A helical surface that mixes acidic side chains, a glutamine and small hydrophobic patches poses an awkward problem. Its polar groups are comfortable in water, so a binder has to replace the hydrogen bonds it takes away while also fitting the greasy spots between them. Here that surface belongs to the RsbT co-antagonist protein RsbR from Acidobacteriaceae, and the binder is a nanobody.

The target sequence: MAKEAAPARVMESVATILEAEAESTIAEWLERVQVEPRIVGIPMEDAERSAHLPQLFRDLVSRLRYPLPLGTHALVSRAASEHGEIRQRQGYSAAMLVEESRMLQVSIFQTLQNNLNKVDFSLLLVGVMAIADEVDSQLAQAMTRFVAVSSHHPTDAEGLRIGPAAEGRA

The starting nanobody: QVQLQESGGGLVQAGGSLRLSCAASGSSISLYNITWYRQAPGKQREWVATMAKDGGTKYASSVEGRFTLSRDNAKNTVYLQMNSLKPEDTAVYYCNLRKGLDQYWGQGTQVTVSS

Structure prediction before any mutation:
């Protein structure tokens, strides 16, 4: 069984691809976001817009190497919660938070598609489910904090921030 | 290295038209997203329109139907045709090219729409 050694435990080939391609995946995500009017309407430098993603990728890699039961268990991510609070302060709506996460999943799966020759194909679907489960769990954690901050401190006067490239206004 | 030069700005009456040009050197525009932003005095930079590398175009709702992107690969230039101009379109317009994580900006061209 050629595929049995690969899952050592489980989705190592998928994990290795995400680890190696994290920066290029983030670059592709930034290109994708650039064509979404609602999100680009909030000016922001790339480093600020993508600040949460390096930790997300480490969590995805960890999740693929050390799996959790799908749909019922998830990593606890302080970075995801902080991201939700930051996005609220930056003036994102809840819909925009979901949209950028939707685009991120597409970027991640495009990376896997571009590297199919390096993937144990028999485990690809399990890897996809784990990635989607973790991305959605981190979105849920971000949204929980986003909502909590919205209820306590509305974003109209205090939470709206402009990216560094737009520093010429208050 | 990639350099961008905007041109075509000027003073125009409301309802008028202008065509902005973004000429690139150091890289082919057909390989990258080319974006127009604008910034009015005292305001944040505002996204206007993007020509994606696949040729697709997207526009801010405030300009959709009035502004049109096109490109001429032989001249390595992206154009922004601006019709039915309004005073609120007054701004410095900047061209941006995204090459992976690197972004390149022109120096900007002033558009002033008088009522």
């Amino acid at each position: 069984m050629a595929k049995e050694a690969a899952p050592a435990r489980v989705m190592e080939s998928v994990a290795t691809i995400l680890e190696a391609e994290a920066e290029s995946t983030i670059a592709e995500w930034l290109e994708r976001v650039q064509v979404e009017p609602r999100i680009v309407g909030i000016p922001m430098e790339d480093a600020e817009r993508s600040a949460h993603l390096p930790q997300l990728f480490r969590d995805l890699v960890s999740r693929l190497r050390y799996p959790l039961p799908l749909g019922t268990h998830a990593l606890v991510s302080r970075a995801a919660s902080e991201h939700g609070e930051i996005r609220q302060r930056q003036g994102y709506s809840a819909a925009m938070l979901v949209e950028e996460s939707r685009m991120l999943q597409v970027s991640i799966f495009q990376t896997l598609q571009n590297n199919l020759n390096k993937v144990d194909f028999s485990l690809l679907l399990v890897g996809v489910m784990a990635i989607a489960d973790e991305v959605d769990s981190q979105l849920a954690q971000a949204m929980t904090r986003f909502v909590a901050v919205s209820s306590h401190h509305p974003t109209d006067a205090e939470g709206l921030r402009i990216g560094p490239a737009a520093e010429g206004r208050a | 290295q990639v350099q961008l030069q905007e041109s075509g700005g000027g003073l125009v009456q409301a309802g008028g038209s202008l065509r902005l040009s973004c000429a690139a050197s150091g890289s082919s525009i057909s390989l990258y997203n080319i974006t127009w932003y604008r910034q009015a005095p005292g305001k944040q930079r505002e996204w206007v329109a993007t020509m994606a590398k696949d040729g697709g175009t997207k526009y801010a709702s405030s300009v959709e139907g009035r502004f049109t992107l096109s490109r001429d690969n032989a001249k390595n230039t992206v154009y922004l045709q601006m019709n039915s101009l309004k005073p609120e379109d007054t701004a410095v317009y900047y061209c941006n090219l995204r090459k992976g994580l690197d972004q390149y900006w022109g120096q900007g061209t002033q558009v002033t729409v008088s009522s």

Every structure and effect below comes from a computer model's assessment of the interface, not from measurement. Residues are numbered sequentially along each chain, without an antibody numbering scheme. Each variant is built on the best design so far, called the reference, and compared with it.

The first variant is N33D. In the binder's CDR1 loop, N33 hydrogen bonds to target Q34 and the backbone of target E31. The substitution is predicted to make the binder far inferior to the reference, with no reliable bound arrangement. Aspartate keeps the shape of asparagine, so the likely trouble is losing a hydrogen bond donor and adding negative charge near a glutamate.

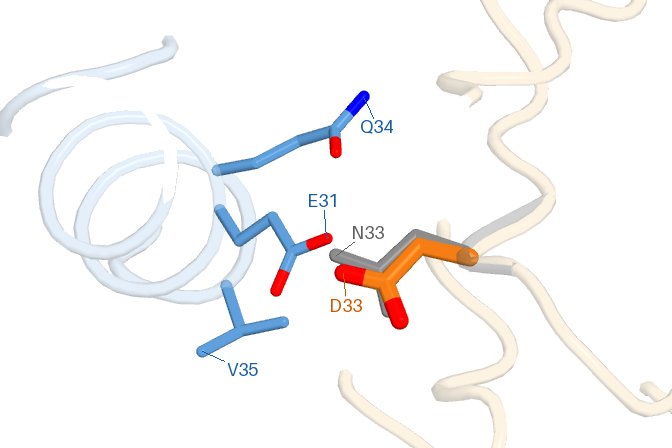
N33D laid onto the earlier pose, with the old side chain gray, the new one orange, and target E31, Q34 and V35 blue. Dashes in these pictures mark polar contacts in a single prediction; only those that persist from model to model count as bonds in the text.

K58Y+Q103Y changes a CDR2 lysine that grazes target V35 and a CDR3 glutamine that hydrogen bonds to target D46. With this pair, the complex is expected to form much less readily. The binder's placement becomes uncertain, and neither tyrosine can be blamed separately.

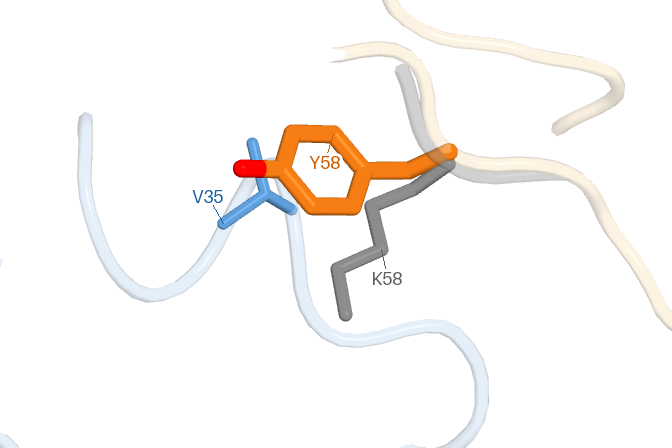
K58Y overlaid on the earlier pose beside target V35.

N96T+R98T alters CDR3, where both original residues hydrogen bond to target Q34. R98 also lies against target E31 and Q34 and forms a salt bridge with D46. In the prediction, the pair is strongly unfavorable to binding. No dependable complex emerges, perhaps because threonines cannot span the same distances.

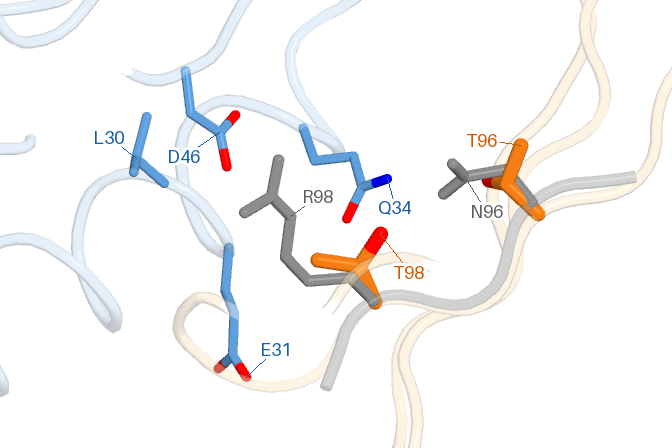
N96T+R98T on the earlier pose, with target L30, E31, Q34 and D46.

R98H changes only the arginine that bridges to target D46. It renders the binder much less potent in the model, leaving no clear docking position. Histidine is shorter and mostly neutral, so it probably supplies neither the reach nor the charge for that bridge.

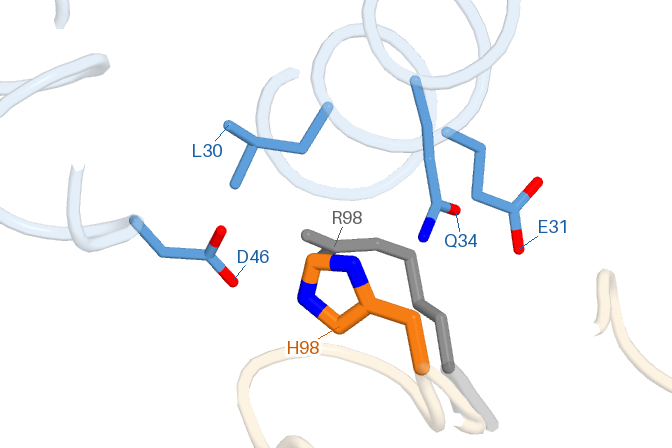
R98H on the earlier pose, near target L30, E31, Q34 and D46.

T50Y replaces a CDR2 threonine that rests on target V35 and hydrogen bonds to the backbone of Q34. For predicted binding, the variant falls far below the reference. Its contacts cannot be read with confidence, but a large ring plausibly crowds a spot so close to the target's backbone.

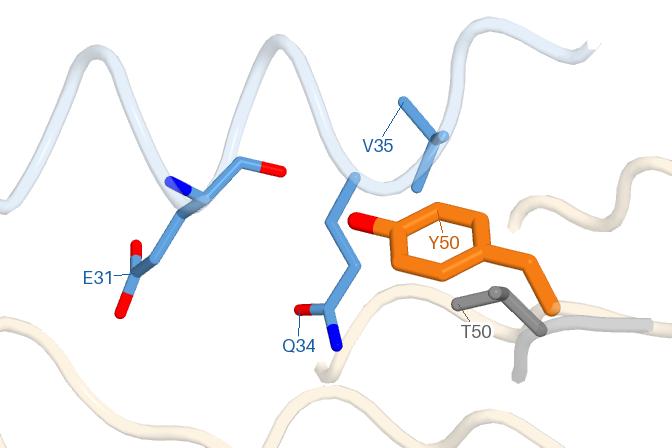
T50Y superimposed on the earlier pose, with target E31, Q34 and V35.

N33Q+Q103K lengthens the amide that bonds to target E31 and Q34, and swaps the glutamine that bonds to target D46 for lysine. The complex is predicted to form much less readily, and its geometry is unresolved. Lysine near aspartate sounds attractive, but any benefit is hidden within this pair.

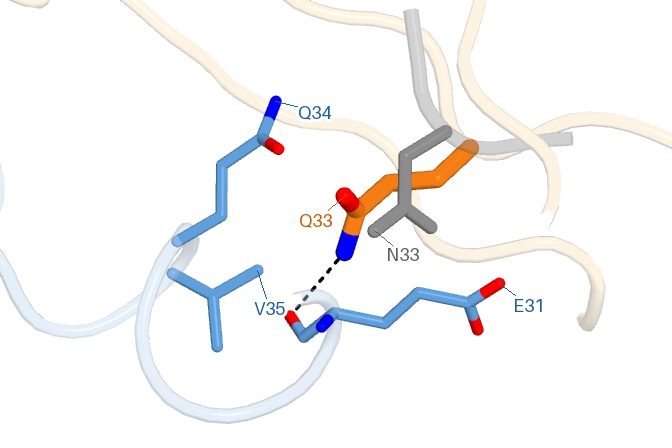
N33Q beside target E31, Q34 and V35.

G100Y+L101I changes neighbors in CDR3: G100 brushes target A27 and E31, while L101 sits against A27. Together they appear highly unfavorable to modelled binding, and no convincing pose results. Either the loss of glycine's flexibility or isoleucine's branching near the backbone could disturb the loop. The starting design remains the reference.

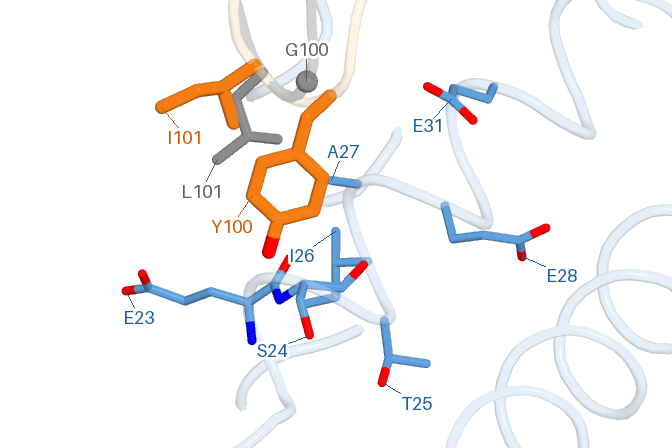
G100Y+L101I on the earlier pose, along target E23 to E28 and E31.

L101F, on its own, replaces the leucine that touches target A27. It renders the binder more potent in the prediction and is carried into the new reference. F101 contacts target E23, I26, A27 and L30, and the backbone of binder G100 gains a hydrogen bond to target E31. The broad ring probably covers nonpolar surface across neighboring helical turns that leucine leaves exposed.

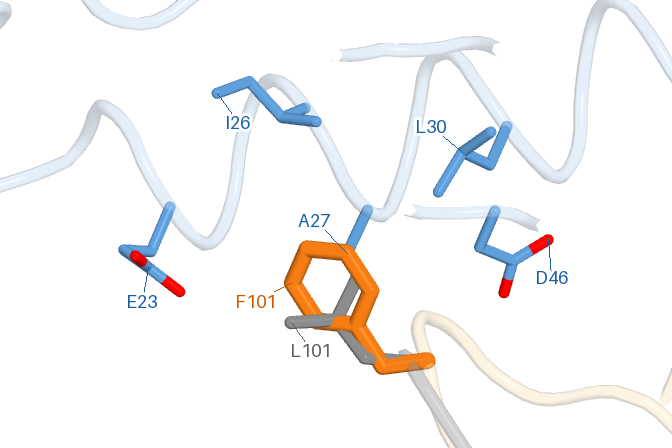
L101F with target E23, I26, A27, L30 and D46.

F101P exchanges that ring, lying on target E23, I26, A27 and L30, for proline. The resulting binder is expected to be far inferior to the reference and cannot be placed reliably. Proline offers less surface and restricts the backbone, and either could undo the fit.

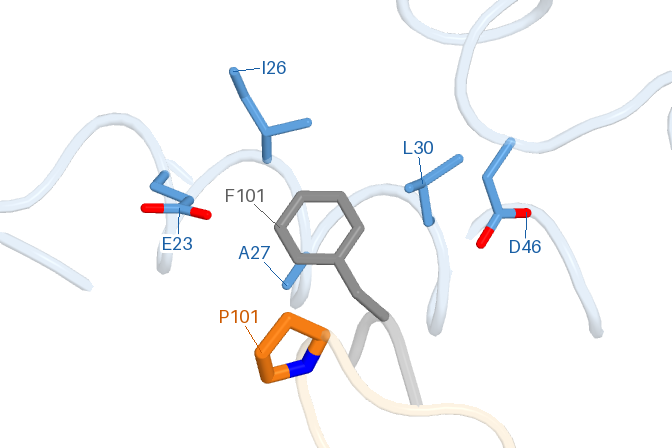
F101P near target E23, I26, A27, L30 and D46.

R98H now comes up with F101 in place, while the arginine still engages target E31, Q34 and D46. The computed complex again forms much less readily, with no settled arrangement. The added aromatic packing apparently cannot make up for losing arginine.

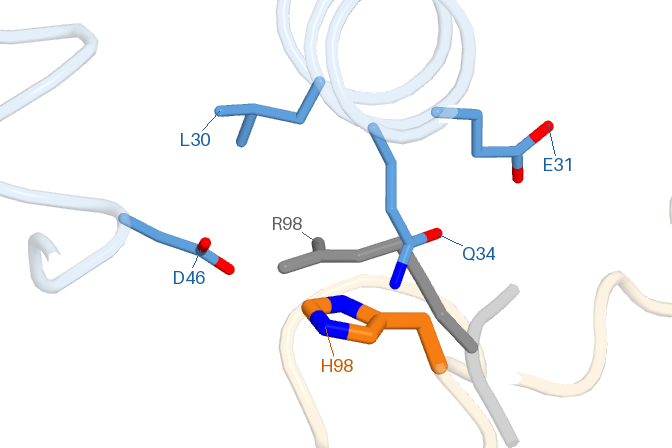
R98H laid onto the earlier pose among target L30, E31, Q34 and D46.

K99Y replaces a CDR3 lysine that only skims target E31. The model finds it strongly unfavorable to binding. Tyrosine skims the same residue, so the contacts do not explain the drop. Losing a positive charge near an acidic surface is one possibility.

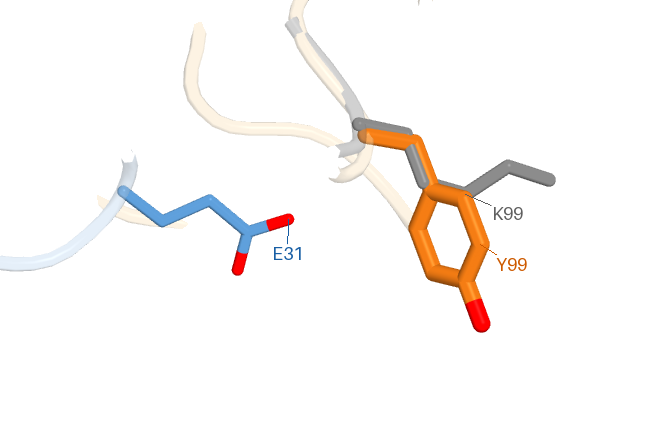
K99Y beside target E31.

N33Y puts a phenol in place of the amide that bonds to target E31 and Q34. Predicted binding becomes much weaker. Y33 leans on target E31 without those hydrogen bonds, and binder T35 loses its own bond to target Q34. Binder K58 gains a salt bridge with target E36, which seems too little compensation.

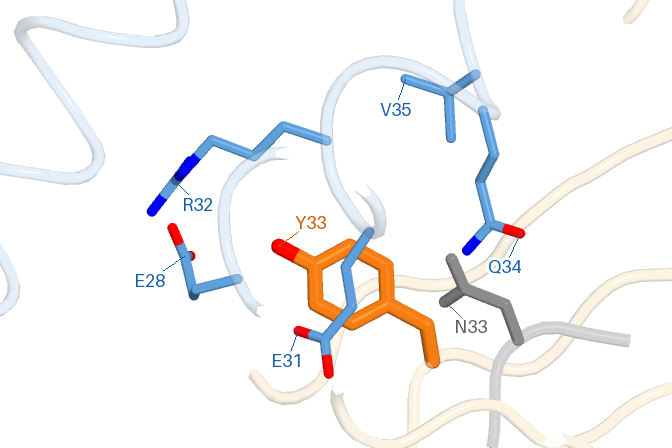
N33Y with target E28, E31, R32, Q34 and V35.

N33F replaces the same hydrogen bonding partner of target E31 and Q34 with a plain aromatic ring. As a binder, this variant is computed to be far inferior to the reference. F33 also rests against target E31, suggesting that packing here is a poor trade for asparagine's hydrogen bonds.

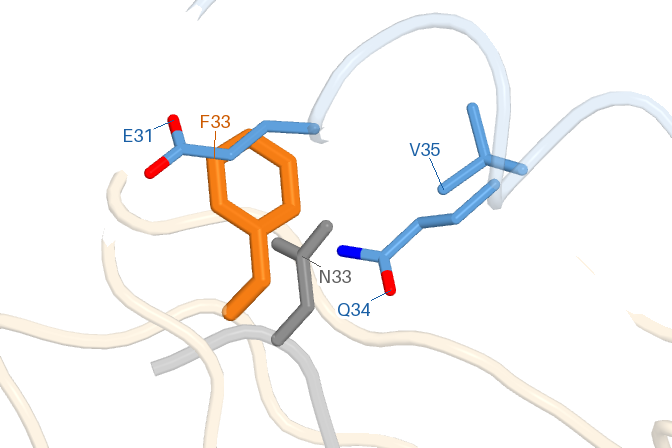
N33F with target E31, Q34 and V35.

A52G+G100K changes a CDR2 alanine at the edge of target V35 and the glycine whose backbone bonds to target E31. The complex is expected to form much less readily. G52 still grazes target V35, while K100 keeps the backbone bond and adds contact with target A27. The pose shifts, and binder N96 makes a bond to target Q34 that the current reference lacks. These gains leave the decline unexplained, a reminder that extra contacts need not mean a better design.

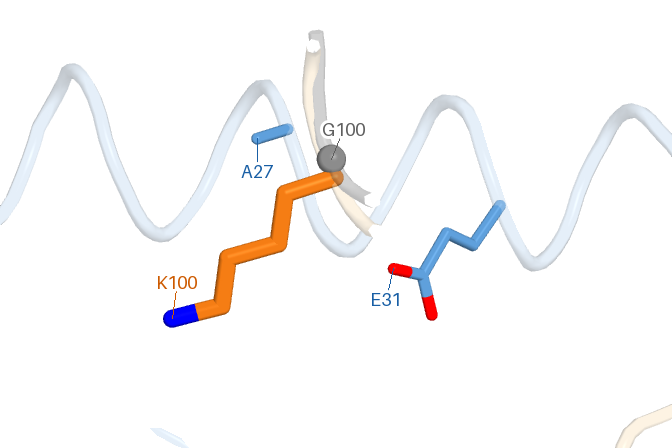
G100K next to target A27 and E31.

R98A trims the side chain spanning target E31, Q34 and D46 to a methyl group. This appears very unfavorable to predicted binding, and no trustworthy pose remains. As with histidine, the likely cause is the loss of both length and charge.

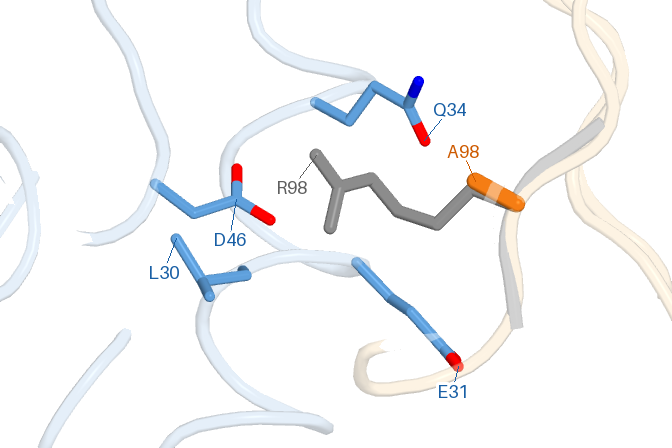
R98A on the earlier pose, with target L30, E31, Q34 and D46.

N33R places a long, positive side chain where asparagine bonds to target Q34 and the E31 backbone. It renders the modelled binder much less potent, with no well-defined complex. Even beside a glutamate, positive charge seems unable to replace the fit of a short amide.

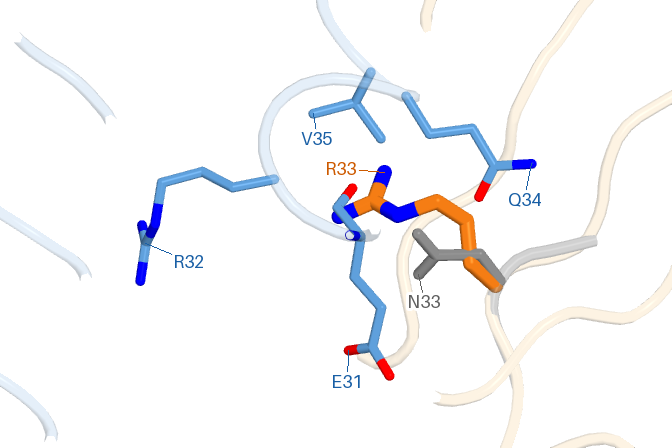
N33R overlaid on the earlier pose, with target E31, R32, Q34 and V35.

G100E adds an acidic side chain to the residue whose backbone bonds to target E31. Its predicted binding is far inferior to that of the reference, and its placement is uncertain. Charge repulsion may contribute, although a need for glycine's small size or flexibility would also fit the paired variants at this position.

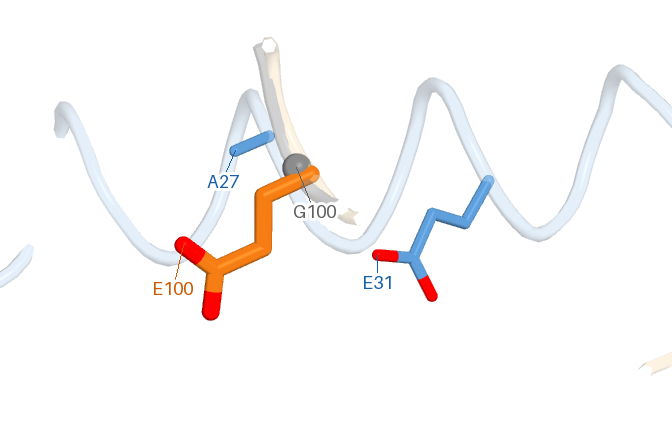
G100E beside target A27 and E31.

I29V+G56I changes a CDR1 residue and a CDR2 residue, neither in consistent contact with the target. With both substitutions, the complex is predicted to form more readily, and the variant becomes the reference. Neither V29 nor I56 touches the target steadily, so the contacts offer no explanation. An effect on loop shape is conceivable, but neither substitution can take the credit alone.

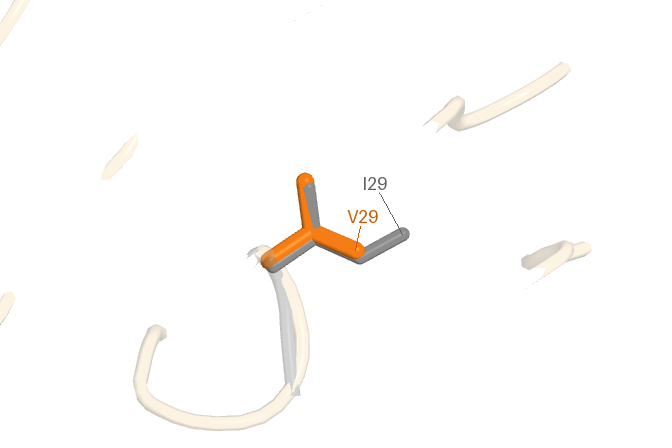
I29V, with no target residue close enough to be drawn.

The best design overall is therefore I29V+G56I+L101F. It is predicted to bind far better than the starting nanobody, with moderate confidence in the modelled interface.

Its sequence: QVQLQESGGGLVQAGGSLRLSCAASGSSVSLYNITWYRQAPGKQREWVATMAKDGITKYASSVEGRFTLSRDNAKNTVYLQMNSLKPEDTAVYYCNLRKGFDQYWGQGTQVTVSS

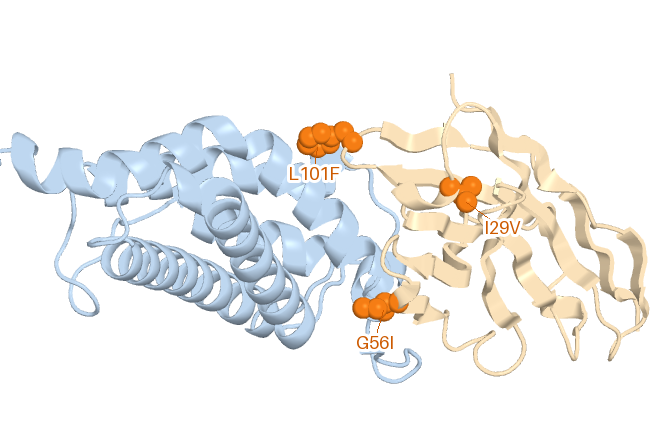
The final complex, with the target pale blue, the binder pale orange, and the side chains changed from the start as orange spheres.

The predictions favor a binder that meets target E31 and Q34 with well-fitted polar groups and covers the adjacent helical patch with a ring. On the binder, that means a short, neutral asparagine at 33, a long, positive arginine at 98 reaching target D46, and phenylalanine at 101 across target E23, I26, A27 and L30. Glycine at 100 and a compact threonine at 50 are worth keeping, as is lysine at 99. In supporting roles, binder T35 bonds to target Q34, K53 pairs with target E31, W47 covers target P37 and V40, and K58 lies against target V35 and P37, though none of these is tested alone. Binder V29 and I56 are favored as a pair. The changes to avoid are bulk or charge at 33, a shorter, neutral residue at 98, tyrosine at 50 or 99, glutamate at 100 and proline at 101.